# Sequence changes in a minibinder against a FabA/FabZ dehydratase

The target is the FabA/FabZ beta-hydroxyacyl-(acyl-carrier-protein) dehydratase from Weeksella.

Target sequence: MAVLHKFYTVISNEEKTENSYQVLIELNKNHSIFEGHFPGNPVTPGVCMIQIIKELVEEITQQKWRLNKLSNVKFMAIINPQEHPILHISLDIQKYHNRLRVKGMTVYESVVALKLSAEFENSML

Starting binder: QTLLEALEELGVEDFRMTEDPDGNVRVYIELDGREYTFEFPPDVSSIFLRRPATYFAFHVEVLREMQ

Here is the predicted structure of the unmutated complex.
């Protein structure tokens, strides 16, 4: 995806329990997306955080998925990449037939910035 | 160009944005038969939604790439 090309790097990925993962990423604070969001006060767009989770899910499952539904996405805090480029992402990934049900939470330091409930489907469609 | 006009040009089938008395903003987007629901507390909504037409046009672009 050209929009998120080189948007972040994965520092670590640890499976904590069955279907539960802890991922540490670093945002590219110099990414061009931040020029438009917003001069003088860079803000990570919420949809970019959703795309990061999709990409992490695909790397973990070694499979391509299509986003089918976002039933509950809460943008609980601003993520300024200049101040907090290091993000902790916890994922619960449950497979149900040809679909995944994913719950995600993104945290910097002690601040919960995003909670997500998503459903993905197999990209063979 | 207004928010609704921009979203209609991008093929958004339904768009709803509501604010409760506490200032929480809830957004619903129906795009290509898929439903997306987002919630912005008041302190983040004033920042994320400063330029709502531009913000949601980008939102739709990225969502469509994920479908």
């Amino acid at each position: 995806m050209a929009v998120l090309h080189k948007f972040y790097t994965v520092i670590s990925n640890e499976e904590k329990t069955e279907n539960s993962y802890q991922v540490l990423i670093e945002l590219n604070k110099n990414h061009s997306i931040f020029e438009g969001h917003f001069p003088g006060n860079p803000v990570t767009p919420g949809v970019c955080m959703i795309q990061i989770i999709k990409e992490l899910v695909e790397e973990i499952t070694q499979q391509k998925w299509r986003l089918n539904k976002l039933s509950n996405v809460k943008f609980m805090a601003i993520i300024n990449p200049q101040e907090h480029p290091i993000l902790h992402i916890s994922l619960d990934i449950q497979k149900y037939h040809n679909r995944l049900r994913v719950k995600g939470m993104t945290v910097y330091e002690s601040v919960v910035a995003l909670k997500l409930s998503a459903e993905f489907e197999n990209s063979m469609l | 160009q207004t928010l609704l006009e921009a979203l209609e040009e991008l093929g958004v089938e339904d768009f709803r944005m509501t604010e409760d008395p506490d200032g929480n903003v809830r957004v619903y987007i129906e795009l290509d038969g898929r439903e997306y629901t987002f919630e912005f507390p008041p302190d983040v909504s004033s920042i994320f939604l400063r330029r709502p037409a531009t913000y949601f046009a980008f939102h739709v672009e990225v969502l469509r790439e994920m479908q």

Every structure and binding outcome here is a computed prediction, not a measurement.

## Round 1: Y36V/E39I/F40L

In the binder's third strand, Y36 rests against target L67, K69 and L70, E39 pairs with the backbone of target V73 and F75, and F40 touches target F75. Predicted binding suffers greatly. No reliable complex emerges, and the changes cannot be judged separately.

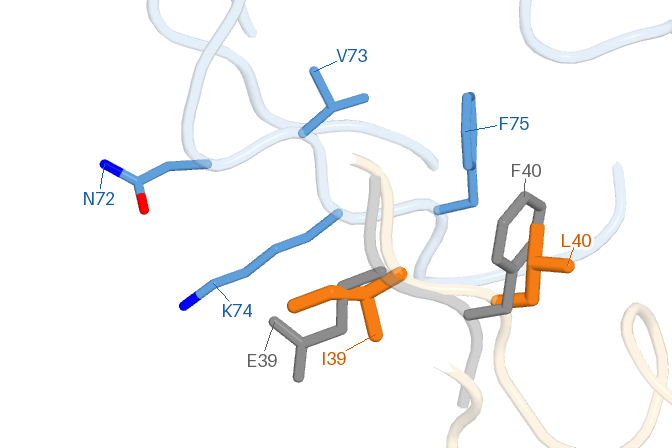
E39I and F40L beside target N72, V73, K74 and F75, with old side chains gray, new ones orange and target residues blue. Here and below, any dashes link polar atoms that lie close in one sampled model; a bond that most other predictions lack is treated as absent in the text.

## Round 2: E35A/Y36Q/F58Y

Binder E35 and Y36 meet target L70, while F58, in the third helix, covers a patch including target V3, P45 and V47. Per the model, these changes probably lower affinity sharply. Backbone hydrogen bonds from binder positions 35 and 37 disappear, suggesting that the strand comes partly unpaired.

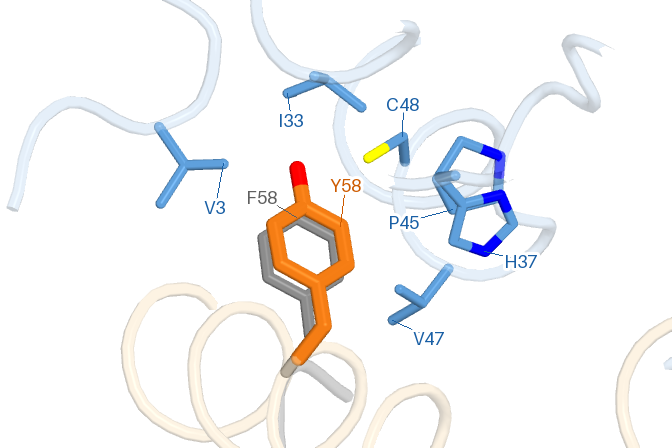
F58Y with target V3, I33, H37, P45, V47 and C48.

## Round 3: Y36L

Binder Y36, which lies across target L67, K69 and L70, now changes alone. With Y36L, modelled binding weakens greatly, and no dependable placement is found. In this parent sequence, leucine probably cannot replace the ring's broad packing.

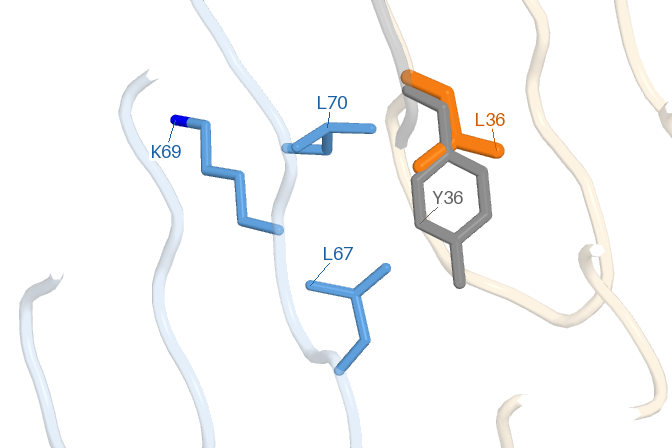
Y36L with target L67, K69 and L70.

## Round 4: H59F

Binder H59 contacts target V47 from the third helix. The predicted effect of H59F is neutral, and it is not kept. Phenylalanine also reaches target F75, a gain perhaps offset by the lost backbone bond between binder T37 and target V73.

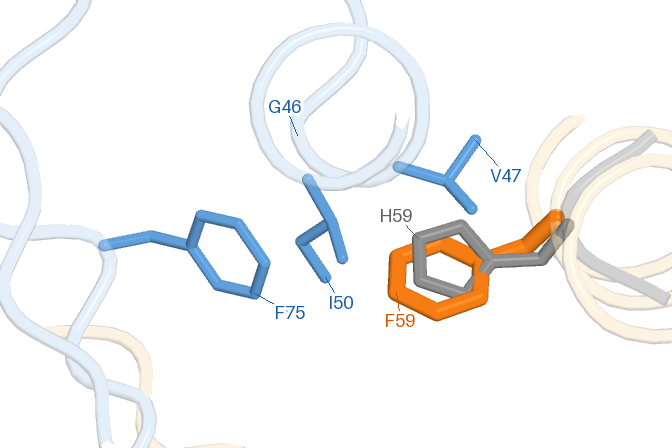
H59F with target G46, V47, I50 and F75.

## Round 5: P41F

Binder P41, in the loop after the third strand, touches target M76. In the P41F variant, predicted recognition of the target is better, and it becomes the parent sequence. F41 keeps that contact and adds a backbone hydrogen bond with target F75. Proline lacks an amide hydrogen, so replacing it probably extends the strand pairing.

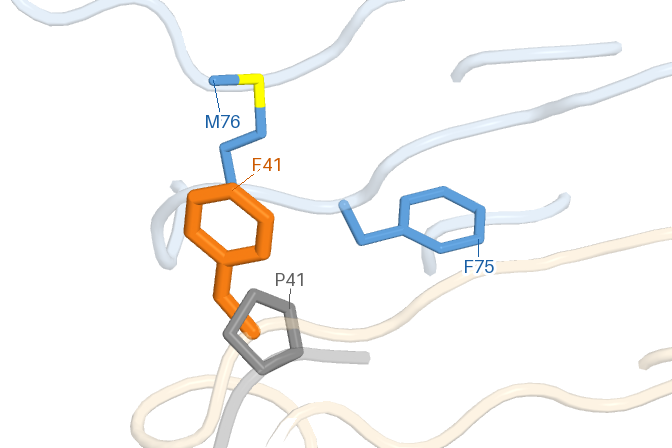
P41F with target F75 and M76.

## Round 6: E13D

Binder E13, in the first strand, makes no lasting target contact. Modelled binding after E13D moves neither up nor down, and the parent sequence stays. Aspartate is likewise off the interface, which probably explains this.

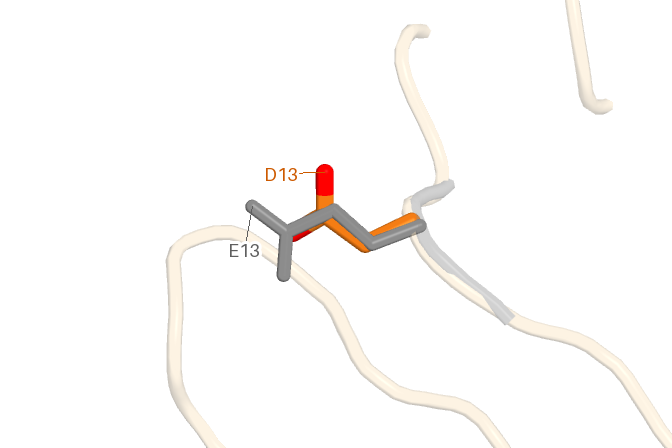
E13D, with no target residue near enough to draw.

## Round 7: Q67Y

The binder's last residue, Q67, grazes target R66 and L67. On changing it to tyrosine, predicted binding suffers. Y67 leans on target R66 and hydrogen-bonds to target E121, but binder R34 and E35 lose their bonds to the target backbone. The ring may displace the neighboring strand.

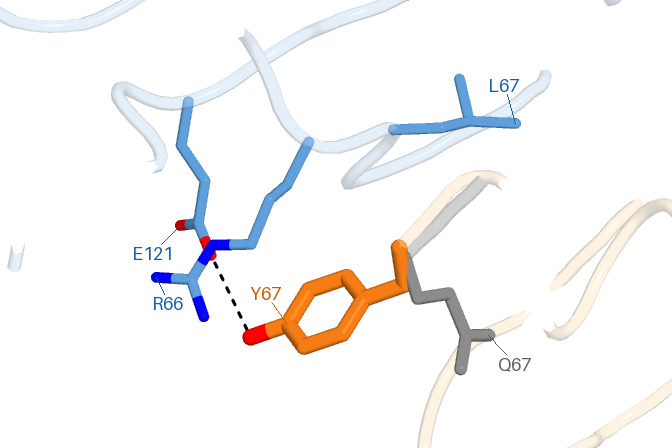
Q67Y with target R66, L67 and E121.

## Round 8: F38L/F48L/H59W

Binder F38 contacts target L70, V73 and F75, and binder H59 meets target V47. F48, in the binder's second helix, has no persistent contact. Per the model, the combination probably boosts affinity, and it becomes the parent sequence.

W59 spans target G46, V47, I50 and F75, L48 reaches target F38, V43 and I78, and L38 retains target V73 and F75. The smaller L38 may leave room for tryptophan to cover this hydrophobic surface, though no change is isolated.

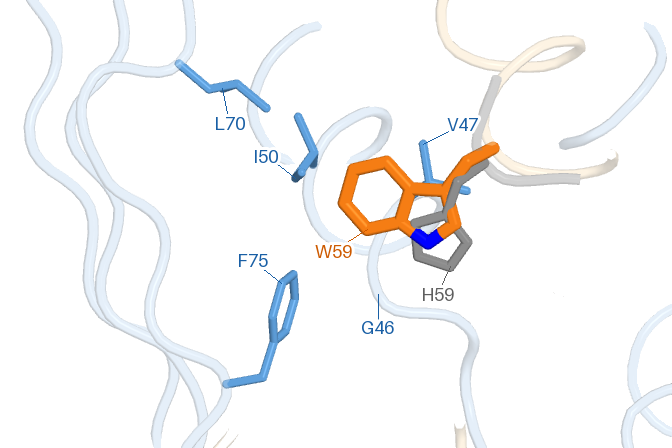
H59W with target G46, V47, I50, L70 and F75.

## Round 9: E39I/F40W/F41Y

Binder E39, F40 and F41 lie against target K74, F75 and M76, respectively. With these changes, computed binding weakens markedly. Backbone pairing survives, but I39 loses target K74, and binder L48 leaves target V43 and I78. Losing an acid beside the lysine, or adding bulk, may be responsible.

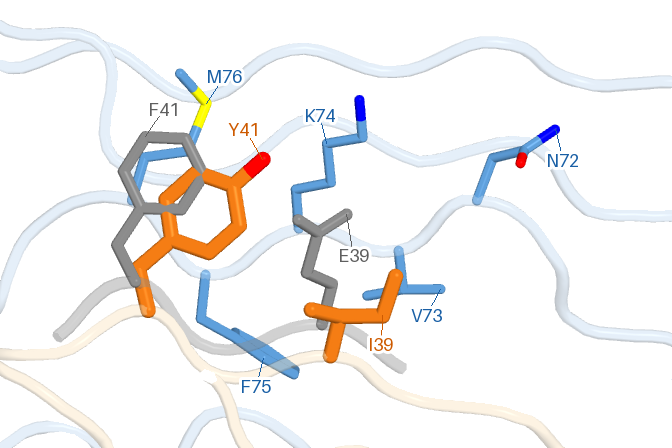
E39I and F41Y with target N72 through M76.

## Round 10: Y36W/F58I/V62T

Binder Y36 covers target L67, K69 and L70, F58 covers target V3, P45, V47 and C48, and V62 touches target V47. The predicted effect is strongly unfavorable. W36 adds target N68, but I58 hardly reaches the target, and backbone pairing with target L70 is lost. Both losses plausibly contribute.

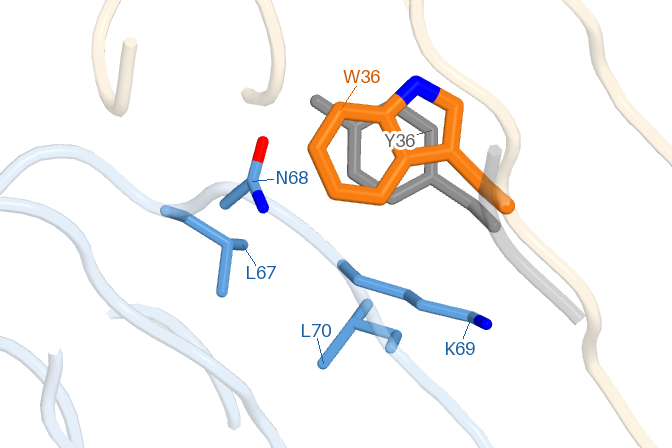
Y36W with target L67 through L70.

## Round 11: T54R

Binder T54, in the third helix, has no stable target contact. In the T54R variant, predicted recognition is intact but no better, so the parent sequence stays. Arginine finds no partner either, the likely reason it matters little.

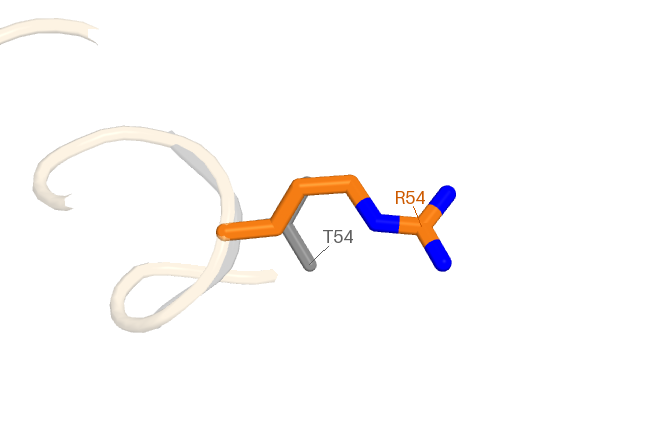
T54R, with no target residue within drawing range.

## Round 12: F40I/D43N/L48V

Binder F40 touches target F75, D43 brushes target I78, and L48 sits against target F38, V43 and I78. Relative to the parent sequence, modelled binding moves steeply downward. No trustworthy complex results, so contacts cannot explain the drop.

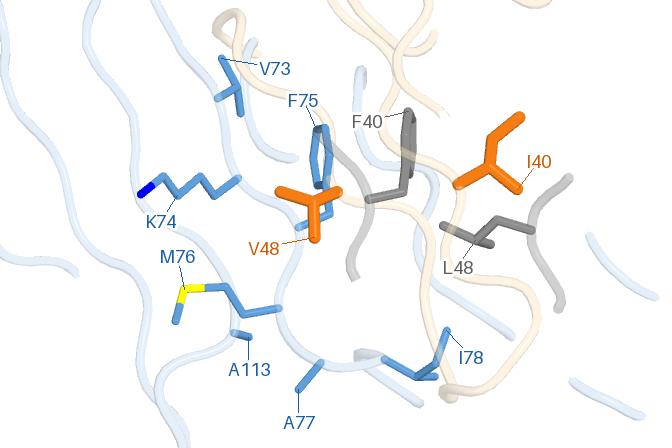
L48V and F40I laid onto the earlier design's pose, with target V73 through I78 and A113.

## Round 13: T37W/V44F/E61A

Binder T37 pairs with the backbone of target L70 and V73, V44 nestles against target F75 through I78, and E61 skims target V3. Here predicted binding suffers badly. W37 loses the pairing, and F44 keeps only target F75 and I78, suggesting that the larger side chains fit poorly.

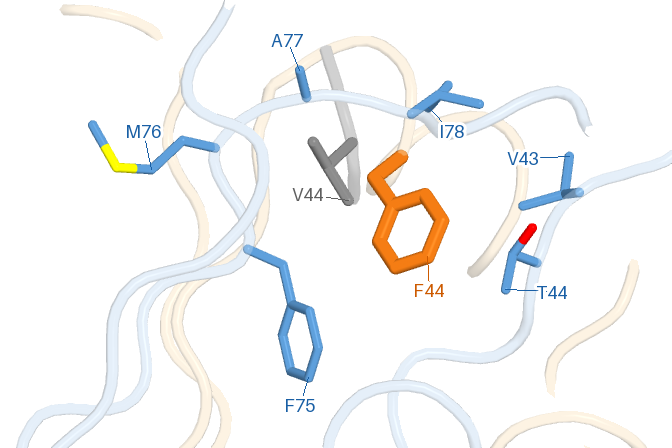
V44F with target V43, T44 and F75 through I78.

## Round 14: E65I

Binder E65, late in the third helix, touches target M1. Per the model, E65I probably lowers affinity substantially. I65 contacts target V3 instead, while binder Y55, F58 and L63 lose some packing. The branched side chain may shift how the helix sits.

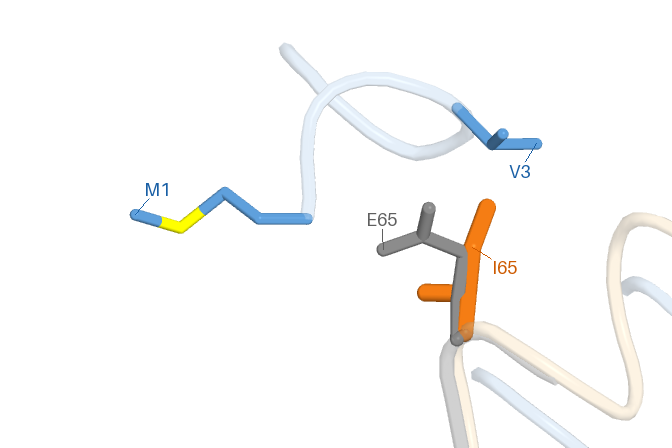
E65I with target M1 and V3.

## Round 15: T37V

Binder T37, backbone-paired with target L70 and V73, trades its hydroxyl for a methyl. With T37V, expected binding weakens greatly. The bond to target V73 disappears, as does that from binder Y55 to target G46. The hydroxyl may support the local geometry, though the contacts do not show how.

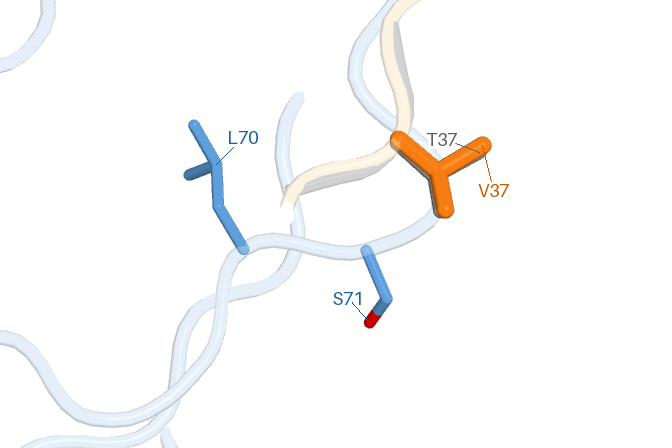
T37V with target L70 and S71.

## Round 16: Y36F/T37P/D43S

Binder Y36 and T37 engage the strand around target L70, while D43 lightly touches target I78. The computed effect is highly unfavorable. F36 loses target K69, and binder positions 35 and 37 lose their backbone pairing. Proline, unable to donate a backbone hydrogen bond, is a plausible but unisolated cause.

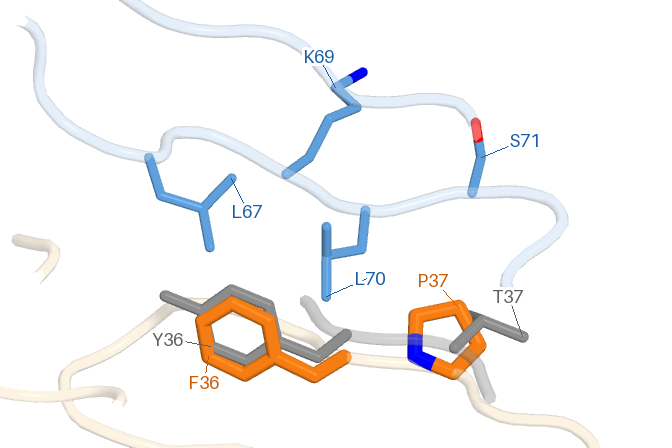
T37P and Y36F with target L67, K69, L70 and S71.

## Round 17: E39D/L48I/L63I

Binder E39 lies along target K74, L48 meets target F38, V43 and I78, and L63 touches target V47. Modelled binding falls far below that of the parent sequence. The changes are chemically conservative, but without a credible complex the cause remains unclear.

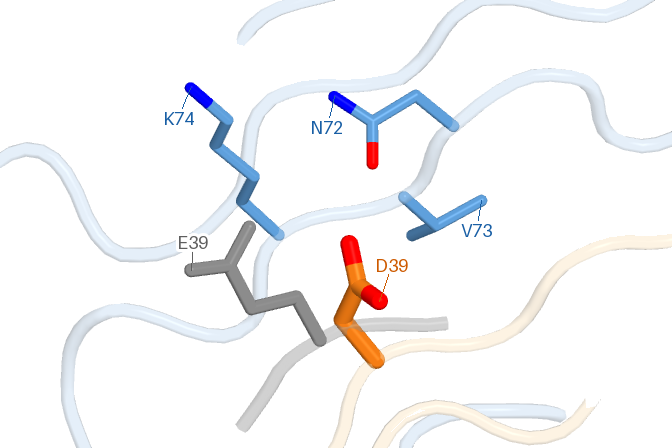
E39D laid onto the earlier design's pose, with target N72, V73 and K74.

## Round 18: Y36L/F40Y/F41E

Binder Y36 contacts target L67, K69 and L70, while F40 and F41 rest on target F75 and M76, respectively. Predicted binding is essentially unaffected, and the parent sequence stays. L36 retains only target L70, and Y40 keeps target F75. E41 preserves the backbone bond with target F75 and forms a salt bridge with target K74. That bridge, or the changes adopted earlier, may offset the cost Y36L carries in round 3.

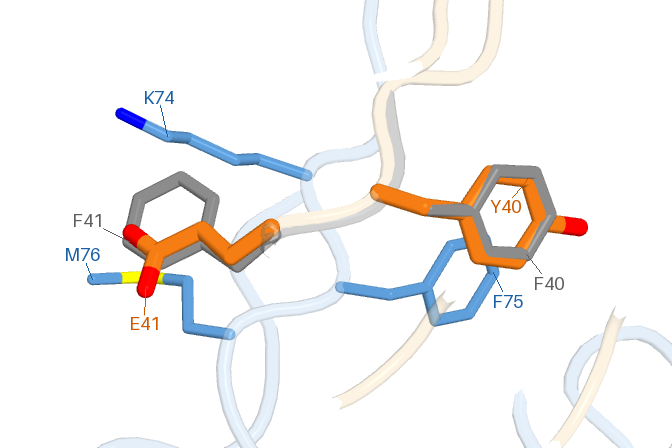
F41E and F40Y with target K74, F75 and M76.

## Final design: F38L/P41F/F48L/H59W

The best design combines the changes from rounds 5 and 8. It is predicted to bind far better than the starting binder, with a confidently modelled interface.

Final binder: QTLLEALEELGVEDFRMTEDPDGNVRVYIELDGREYTLEFFPDVSSILLRRPATYFAFWVEVLREMQ

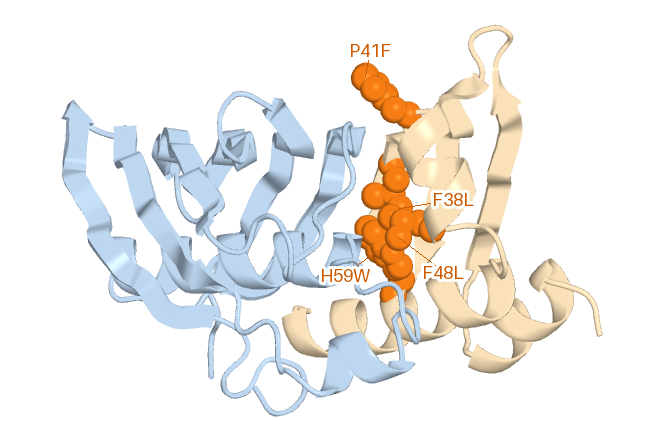
The final complex, with the target pale blue, the binder pale orange and the side chains changed by F38L/P41F/F48L/H59W as orange spheres.

## What the predictions favor

The predictions favor a binder strand, positions 35 to 41, whose backbone pairs with target L70, V73 and F75. Tyrosine at 36, threonine at 37 and glutamate at 39 are the safest choices. Position 41 appears to need an amide hydrogen more than a ring, while position 40 accepts phenylalanine or, in one combination, tyrosine.

Beside this strand, the models favor hydrophobic cover from the binder's helices. Binder W59, introduced together with L38 and L48, bridges target V47 and F75. Aromatic F58 covers the patch around target P45, compact V44 and L48 meet target I78, and M66 lies against target I50 and L67.

The single changes to avoid are T37V, E65I, Q67Y and, without compensation, Y36L. Combinations placing proline or tryptophan at binder position 37 also fare poorly, whereas the noncontacting positions 13 and 54 tolerate the changes tried. New side-chain contacts bring no predicted gain where strand pairing is lost.